Substitutions in a minibinder against an SMI1-KNR4 cell-wall protein

The target is an SMI1-KNR4 cell-wall protein from the Terrabacteria group, possibly a single domain of it.

Target sequence: MSKIVSKISAMRSFKGMMPATDEQITTAEQRLGVQFSPEYREYLSAYGAASVFGHELTGICTLSRLNVIEVTISERVDNPSVPLNWYVIEETHIDSIVIWQTETGEIFQSIPNMPPLKLCDSLSEYIDL

Starting binder: SRREQIIRRTRRLFSRLARGEPDGFLLHALYSFLDEAEEEFEDDEDLLEFLEEVRRAVASPPLDTRRFERAYERIRRR

The two are predicted to dock like this:
């Protein structure tokens, strides 16, 4: 069991959706032009998308507001300084702060008109912030 | 701290509710979070008061944004 999956499954306020298939995950990567980090891919495979202790994470799901494809495309418009190979893992909806992950798992925040700022090295670490 | 995380994440969840019509996933995320926070901090009267104000702010439409904002400002100072 992966680090992210074992961590989330141990948290009390956890709710997952429907696990994503490898085909769905690969399709999302192709549509966004990204490579999902191994951690995020494991997360998608286990849950599709999930909430945990007040975080609502993006993923592969039918809710447009949490769908990683729709959210990432939309936020790229408002955050043009963010590299096109990053994807959104959470929209905070406070001060226009958006949380992104890189293909190697690093977590960055963006605010419009500012350079992105690194927060931490993994989704597992991020959910503790 | 865990207390600060709770306050910050409550603000995120309220902001999401205020942006549009809530869905069942968001409502579940909010109420399960509030339940867990209240259990974890059962001895923190100031935090429990804040979480109760949050429940009241979201209890019936329209959302009581002013109630939430006043409660948030009070707990920040405590």
């Amino acid at each position: 069991m992966s680090k992210i999956v074992s961590k989330i499954s141990a948290m009390r306020s956890f709710k997952g959706m429907m696990p994503a298939t490898d085909e769905q995950i690969t399709t999302a990567e192709q549509r966004l032009g990204v490579q999902f980090s191994p951690e995020y891919r494991e997360y998608l495979s286990a849950y599709g998308a999930a909430s945990v202790f007040g975080h609502e994470l993006t993923g592969i799901c039918t809710l447009s507001r949490l769908n990683v494809i729709e959210v990432t495309i939309s936020e790229r418009v408002d955050n043009p300084s963010v590299p096109l190979n990053w994807y959104v893992i959470e929209e905070t909806h406070i001060d226009s702060i958006v949380i992104w992950q890189t293909e190697t798992g690093e977590i960055f925040q963006s605010i419009p008109n500012m350079p992105p700022l690194k927060l931490c090295d993994s989704l597992s670490e991020y959910i503790d912030l | 701290s865990r207390r600060e995380q709770i306050i910050r994440r409550t603000r995120r969840l309220f902001s999401r509710l205020a942006r549009g019509e809530p869905d069942g996933f968001l409502l579940h995320a909010l109420y399960s979070f509030l339940d867990e926070a209240e259990e974890e901090f059962e001895d923190d009267e100031d935090l429990l008061e804040f979480l109760e104000e949050v429940r009241r702010a979201v209890a019936s439409p329209p959302l009581d944004t002013r109630r939430f904002e006043r409660a948030y400002e009070r707990i920040r100072r405590r």

Every structure and binding effect described here was predicted by computer, and none was measured.

Step 1. I6->M, in the binder's first helix, was computed to be strongly unfavorable. Isoleucine had rested against target F53, whereas methionine hardly reached it. The branched, more rigid side chain probably fitted that ring better. The starting design remained the template, the best design so far, on which each new substitution was made.

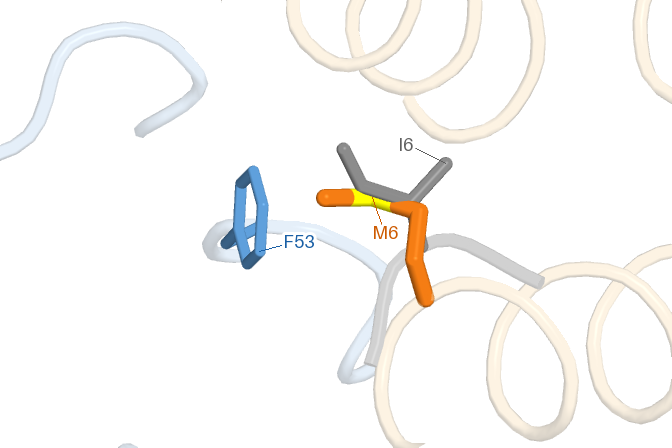
I6->M beside target F53, with the old side chain in gray, the new one in orange and target residues in blue. Only one of the repeated predictions is pictured each time, with dashes for its possible hydrogen bonds; the text counts only contacts that most of the models share.

Step 2. In the second helix, L26->Q also came out as strongly unfavorable in the calculation. Leucine had only grazed target E56 and R65. Glutamine lay against R65, but binder R12 lost its contact with target T92. These small shifts did not readily explain so large a penalty.

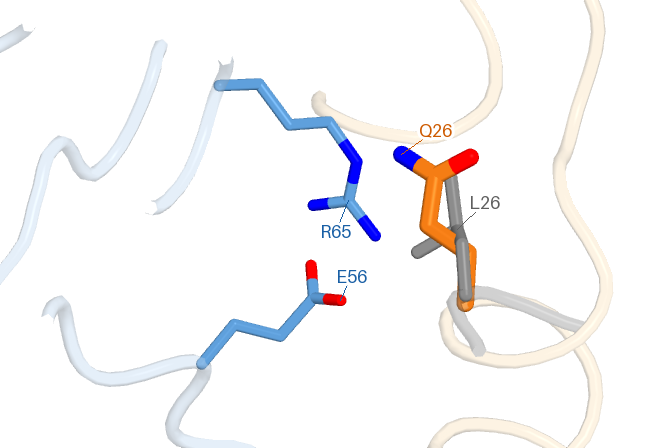
L26->Q with target E56 and R65.

Step 3. L26->I was computed to be unfavorable, though less severely. Isoleucine leaned on target E56, and binder R16 gained packing against target E90, yet leucine stayed. Keeping the position hydrophobic was not enough, so leucine's shape or its greater helix propensity may have mattered.

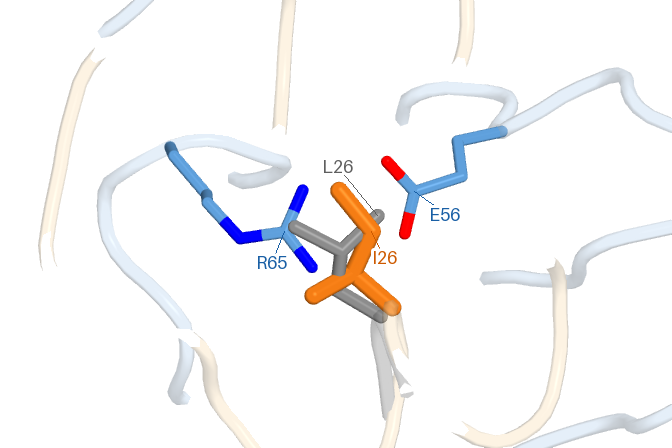
L26->I with target E56 and R65.

Step 4. For A29->M, in the second helix, the prediction was strongly unfavorable. Alanine had sat just within reach of target S51 and E56, and with methionine the binder could not be placed reliably. There was probably too little room for a long side chain.

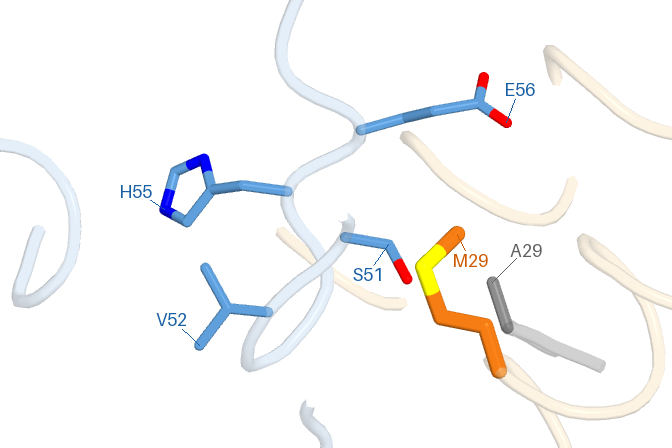
A29->M with target S51, V52, H55 and E56.

Step 5. G20->F, in the loop after the first helix, and H28->F, in the second helix, were together computed to be favorable. Glycine had made no lasting contact, while F20 lay against target R65 and H93, both plausible partners for an aromatic ring. F28 kept histidine's contact with target K15. Binder L26 gained contact with R65, and binder R19 lost its hydrogen bond to H93. Neither substitution could be credited alone, and both entered the template.

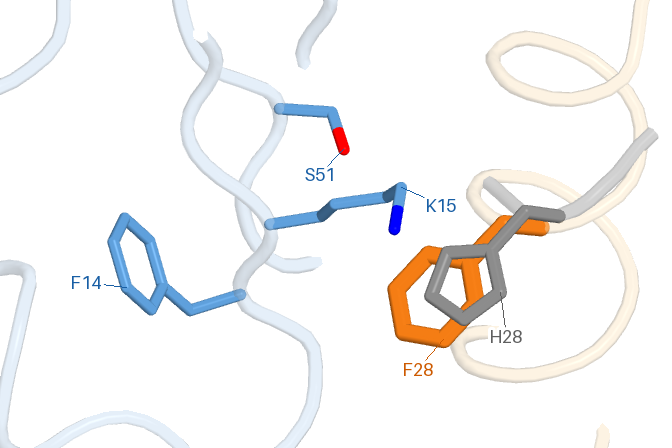
H28->F with target F14, K15 and S51.

Step 6. F25->Y, in the second helix, was computed to be neutral. Phenylalanine was nestled among target K15, M17, A50, S51, L63 and L66. Tyrosine kept those neighbors, reached E56 and hydrogen-bonded to the backbone of A50 and S51. The new bonds may only have repaid the cost of taking the hydroxyl out of water. The template kept F25.

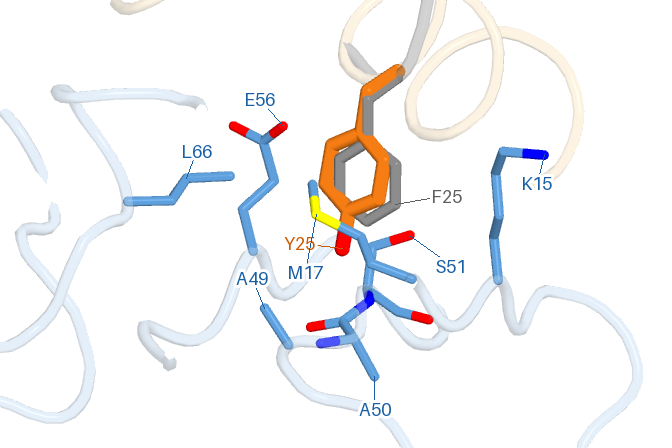
F25->Y with target K15, M17, A49, A50, S51, E56 and L66.

Step 7. The calculation rated F33->N, in the second helix, strongly unfavorable. The ring had covered target F53 and G54, but asparagine merely brushed them and target S13. Binder Q5, I6 and I9's predecessor R9 also lost packing against target L129, F53 and H55, respectively. This suggested that the large hydrophobic side chain helped seat the first helix too.

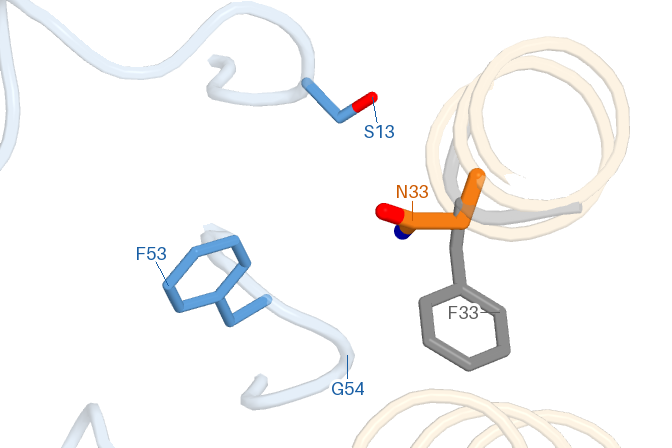
F33->N with target S13, F53 and G54.

Step 8. F20->K, in the loop, was predicted to be strongly unfavorable. The ring's contacts with target R65 and H93 disappeared, and lysine found no stable partner, perhaps being repelled by R65. Binder L26 also lost R65, and binder S32 lost packing against target S13. The result supported keeping F20, although lysine was not the same comparison as the original glycine.

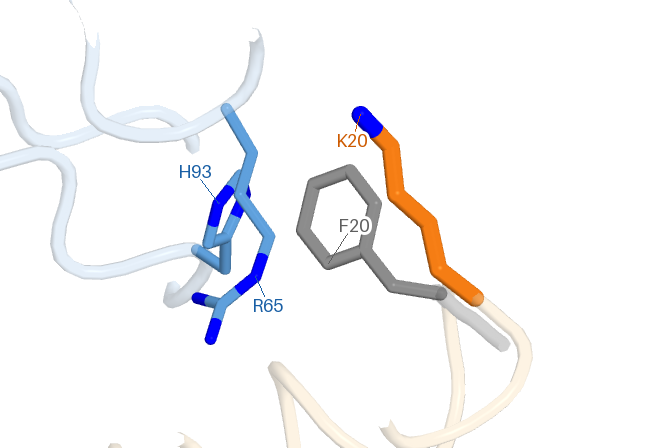
F20->K with target R65 and H93.

Step 9. A29->S was computed to be favorable and became part of the template. Where alanine had scarcely touched the target, serine hydrogen-bonded to S51 and E56 and nestled against E56. Binder F28 gained contact with target S13 and F14, while binder R9 lost target G54. Given the methionine result, this site seemed to suit a small side chain, preferably one bearing a hydroxyl.

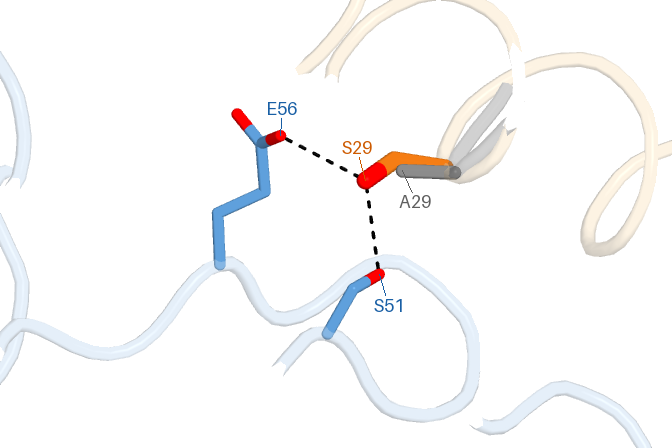
A29->S with target S51 and E56.

Step 10. A strongly unfavorable effect was computed for A37->R, in the second helix. Arginine pressed against target F53, which alanine had only skimmed, and binder Q5 gained contact there too. However, binder I6 lost F53, and binder S32 lost its backbone hydrogen bond and packing with target S13. The bulky side chain probably crowded out a better arrangement.

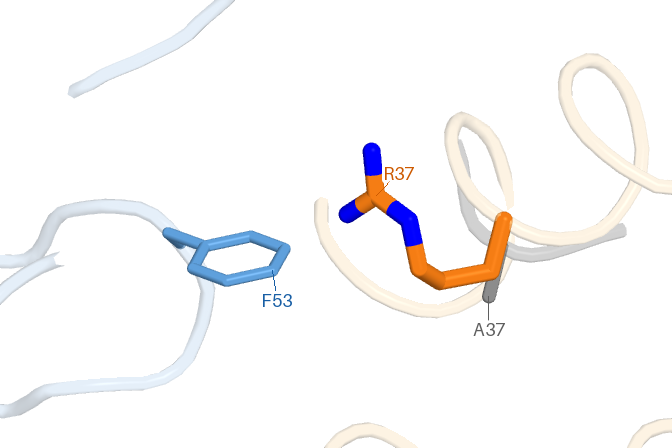
A37->R with target F53.

Step 11. The loop substitutions F20->T and D23->Q were jointly computed to be strongly unfavorable. In the template, F20 met target R65 and H93, while D23 touched target L63 and formed a salt bridge with R65. The variant had no trustworthy binding position. Removing the ring and the negative charge together plausibly unmoored the loop, but their shares could not be separated.

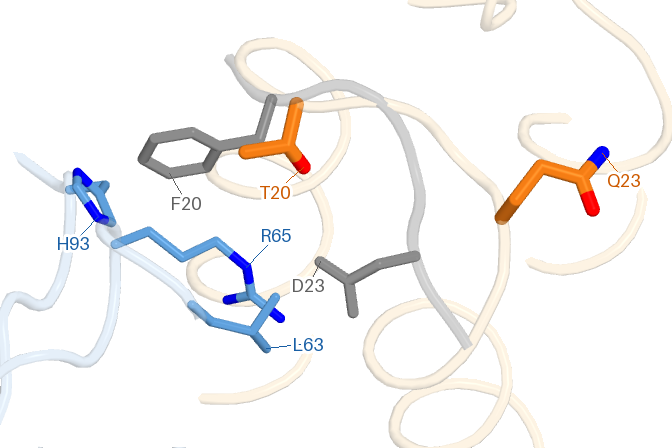
D23->Q and F20->T with target L63, R65 and H93, the variant overlaid on the earlier design's pose.

Step 12. R9->I, in the first helix, proved favorable in the calculation and joined the template. Arginine had hydrogen-bonded to target H55 and to the backbone of F53, I127 and L129. Isoleucine gave up those bonds, kept packing against F53 and H55, and added G54. Binder Q5 gained contact with F53 and traded its bond to the target's D128 backbone for bonds to the I127 and L129 backbone. A compact hydrophobic residue apparently suited this patch, with Q5 taking over part of the polar role.

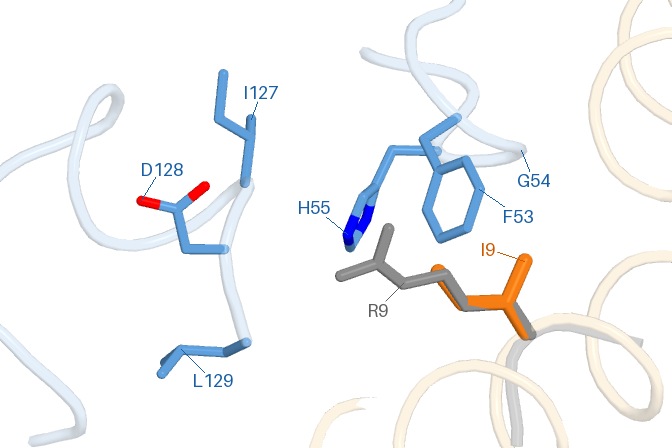
R9->I with target F53, G54, H55, I127, D128 and L129.

Step 13. S32->G, in the second helix, was computed to be unfavorable. Serine had lain against target S13 and made a backbone hydrogen bond with it. Glycine retained only a faint contact, although binder L13 gained packing against target G54. Glycine's flexibility may have loosened the helix enough to cost the bond.

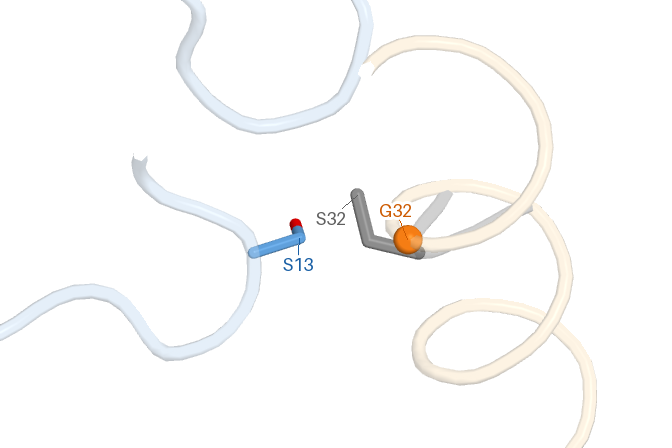
S32->G with target S13.

Step 14. L26->Q, repeated on the updated template, was predicted to be unfavorable, this time less heavily. Glutamine again lay against target R65, where leucine made only glancing contact with E56 and R65, and binder L13 gained target G54. The contacts did not account for the result, so leucine may have served the binder's own fold.

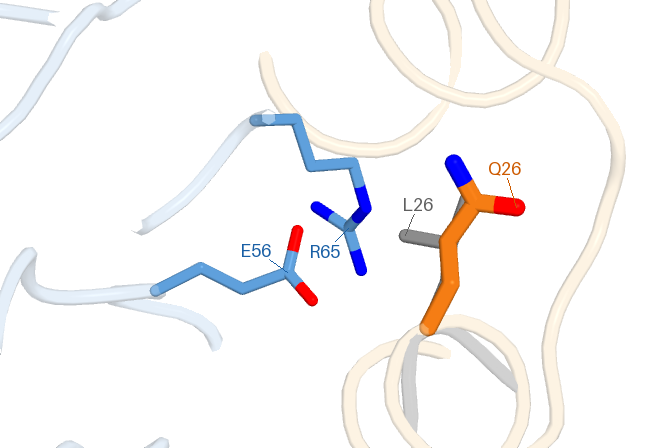
L26->Q with target E56 and R65.

Step 15. D23->E, in the loop, made no appreciable computed difference. Glutamate preserved both the contact with target L63 and the salt bridge to R65, suggesting that either acidic side chain could do the job. D23 was retained.

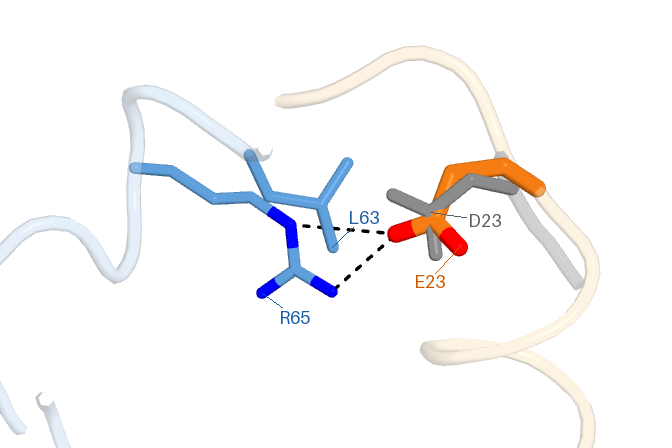
D23->E with target L63 and R65.

Step 16. L13->Q, in the first helix, was computed to be unfavorable. Both side chains made only marginal contact with target G54, and the changes lay elsewhere. Binder S29 lost its hydrogen bond and packing with target E56, and F28 lost target S13, while binder F25 and L26 gained target E56 and R65, respectively. Leucine may have helped hold the second helix in position.

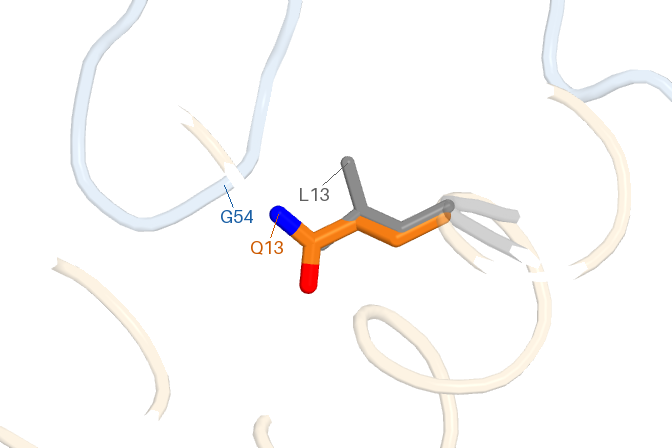
L13->Q with target G54.

Step 17. R12->G in the first helix, combined with F28->W in the second, was computed to be neutral. Binder R12 had formed a salt bridge with target E90, hydrogen-bonded to Y126 and touched T92, whereas glycine only skirted T92, H93 and I94. Tryptophan kept the contacts with target S13, F14 and K15. Binder R8 picked up target I94 and the L129 backbone, and binder R16 switched a backbone bond from target G54 to T92. Gains may have masked losses, and neither substitution was kept.

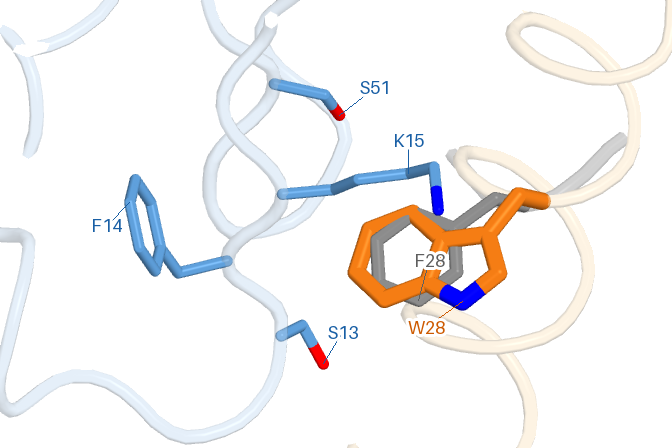
F28->W with target S13, F14, K15 and S51.

Step 18. D35->E, in the second helix, left predicted binding essentially unchanged. Glutamate formed a salt bridge with target R12, which aspartate had barely reached. Binder E39 already paired with that arginine, so another partner may have added little. D35 stayed.

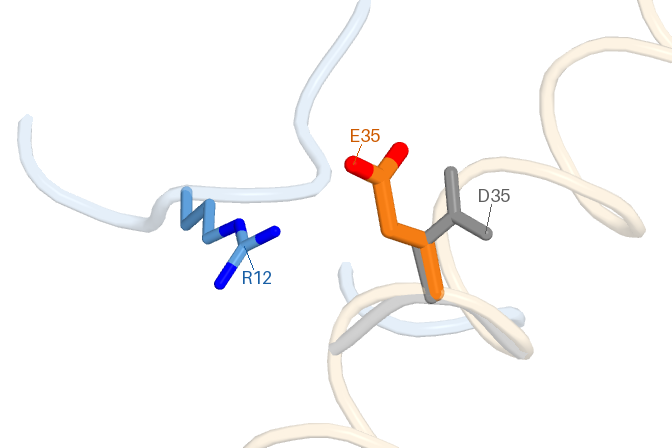
D35->E with target R12.

The best design was the template from step 12, carrying R9->I, G20->F, H28->F and A29->S. It was computed to be far more favorable than the start, with a confidently predicted interface.

Final binder: SRREQIIRITRRLFSRLARFEPDGFLLFSLYSFLDEAEEEFEDDEDLLEFLEEVRRAVASPPLDTRRFERAYERIRRR

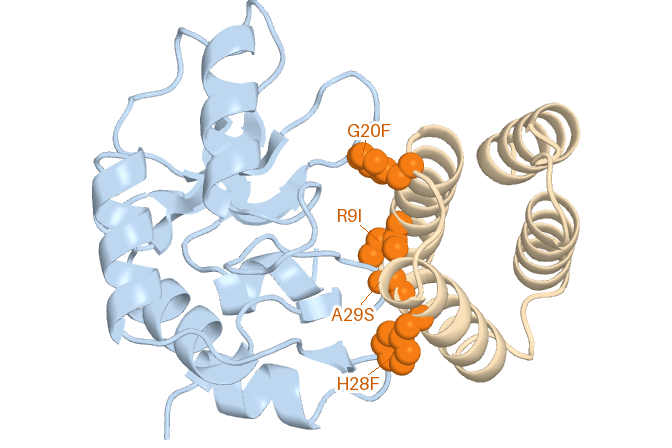
The final complex, with the target in pale blue, the binder in pale orange and the side chains that differ from the start as orange spheres.

For this target, the predictions favored hydrophobic cover over its F53, G54 and H55 patch, supplied by binder I6, I9 and F33. They favored an aromatic ring at binder position 20 against target R65 and H93, and a small hydroxyl side chain at 29 for target S51 and E56. Position 25 accepted phenylalanine or tyrosine near target M17, L63 and L66, and position 23 accepted either acid opposite R65. Phenylalanine at 28 lay along target S13 to K15, though its own contribution was never isolated. Binder R16 and E36 supplied polar contacts around target E56, E90 and S13, but were not varied.

The predictions argued against long side chains at binder positions 29 and 37, methionine at 6, lysine at 20, glycine at 32 and a small polar residue at 33. They also favored keeping L13 and L26, despite their slight contact with the target. Extra hydrogen bonds or salt bridges alone did not ensure better predicted binding.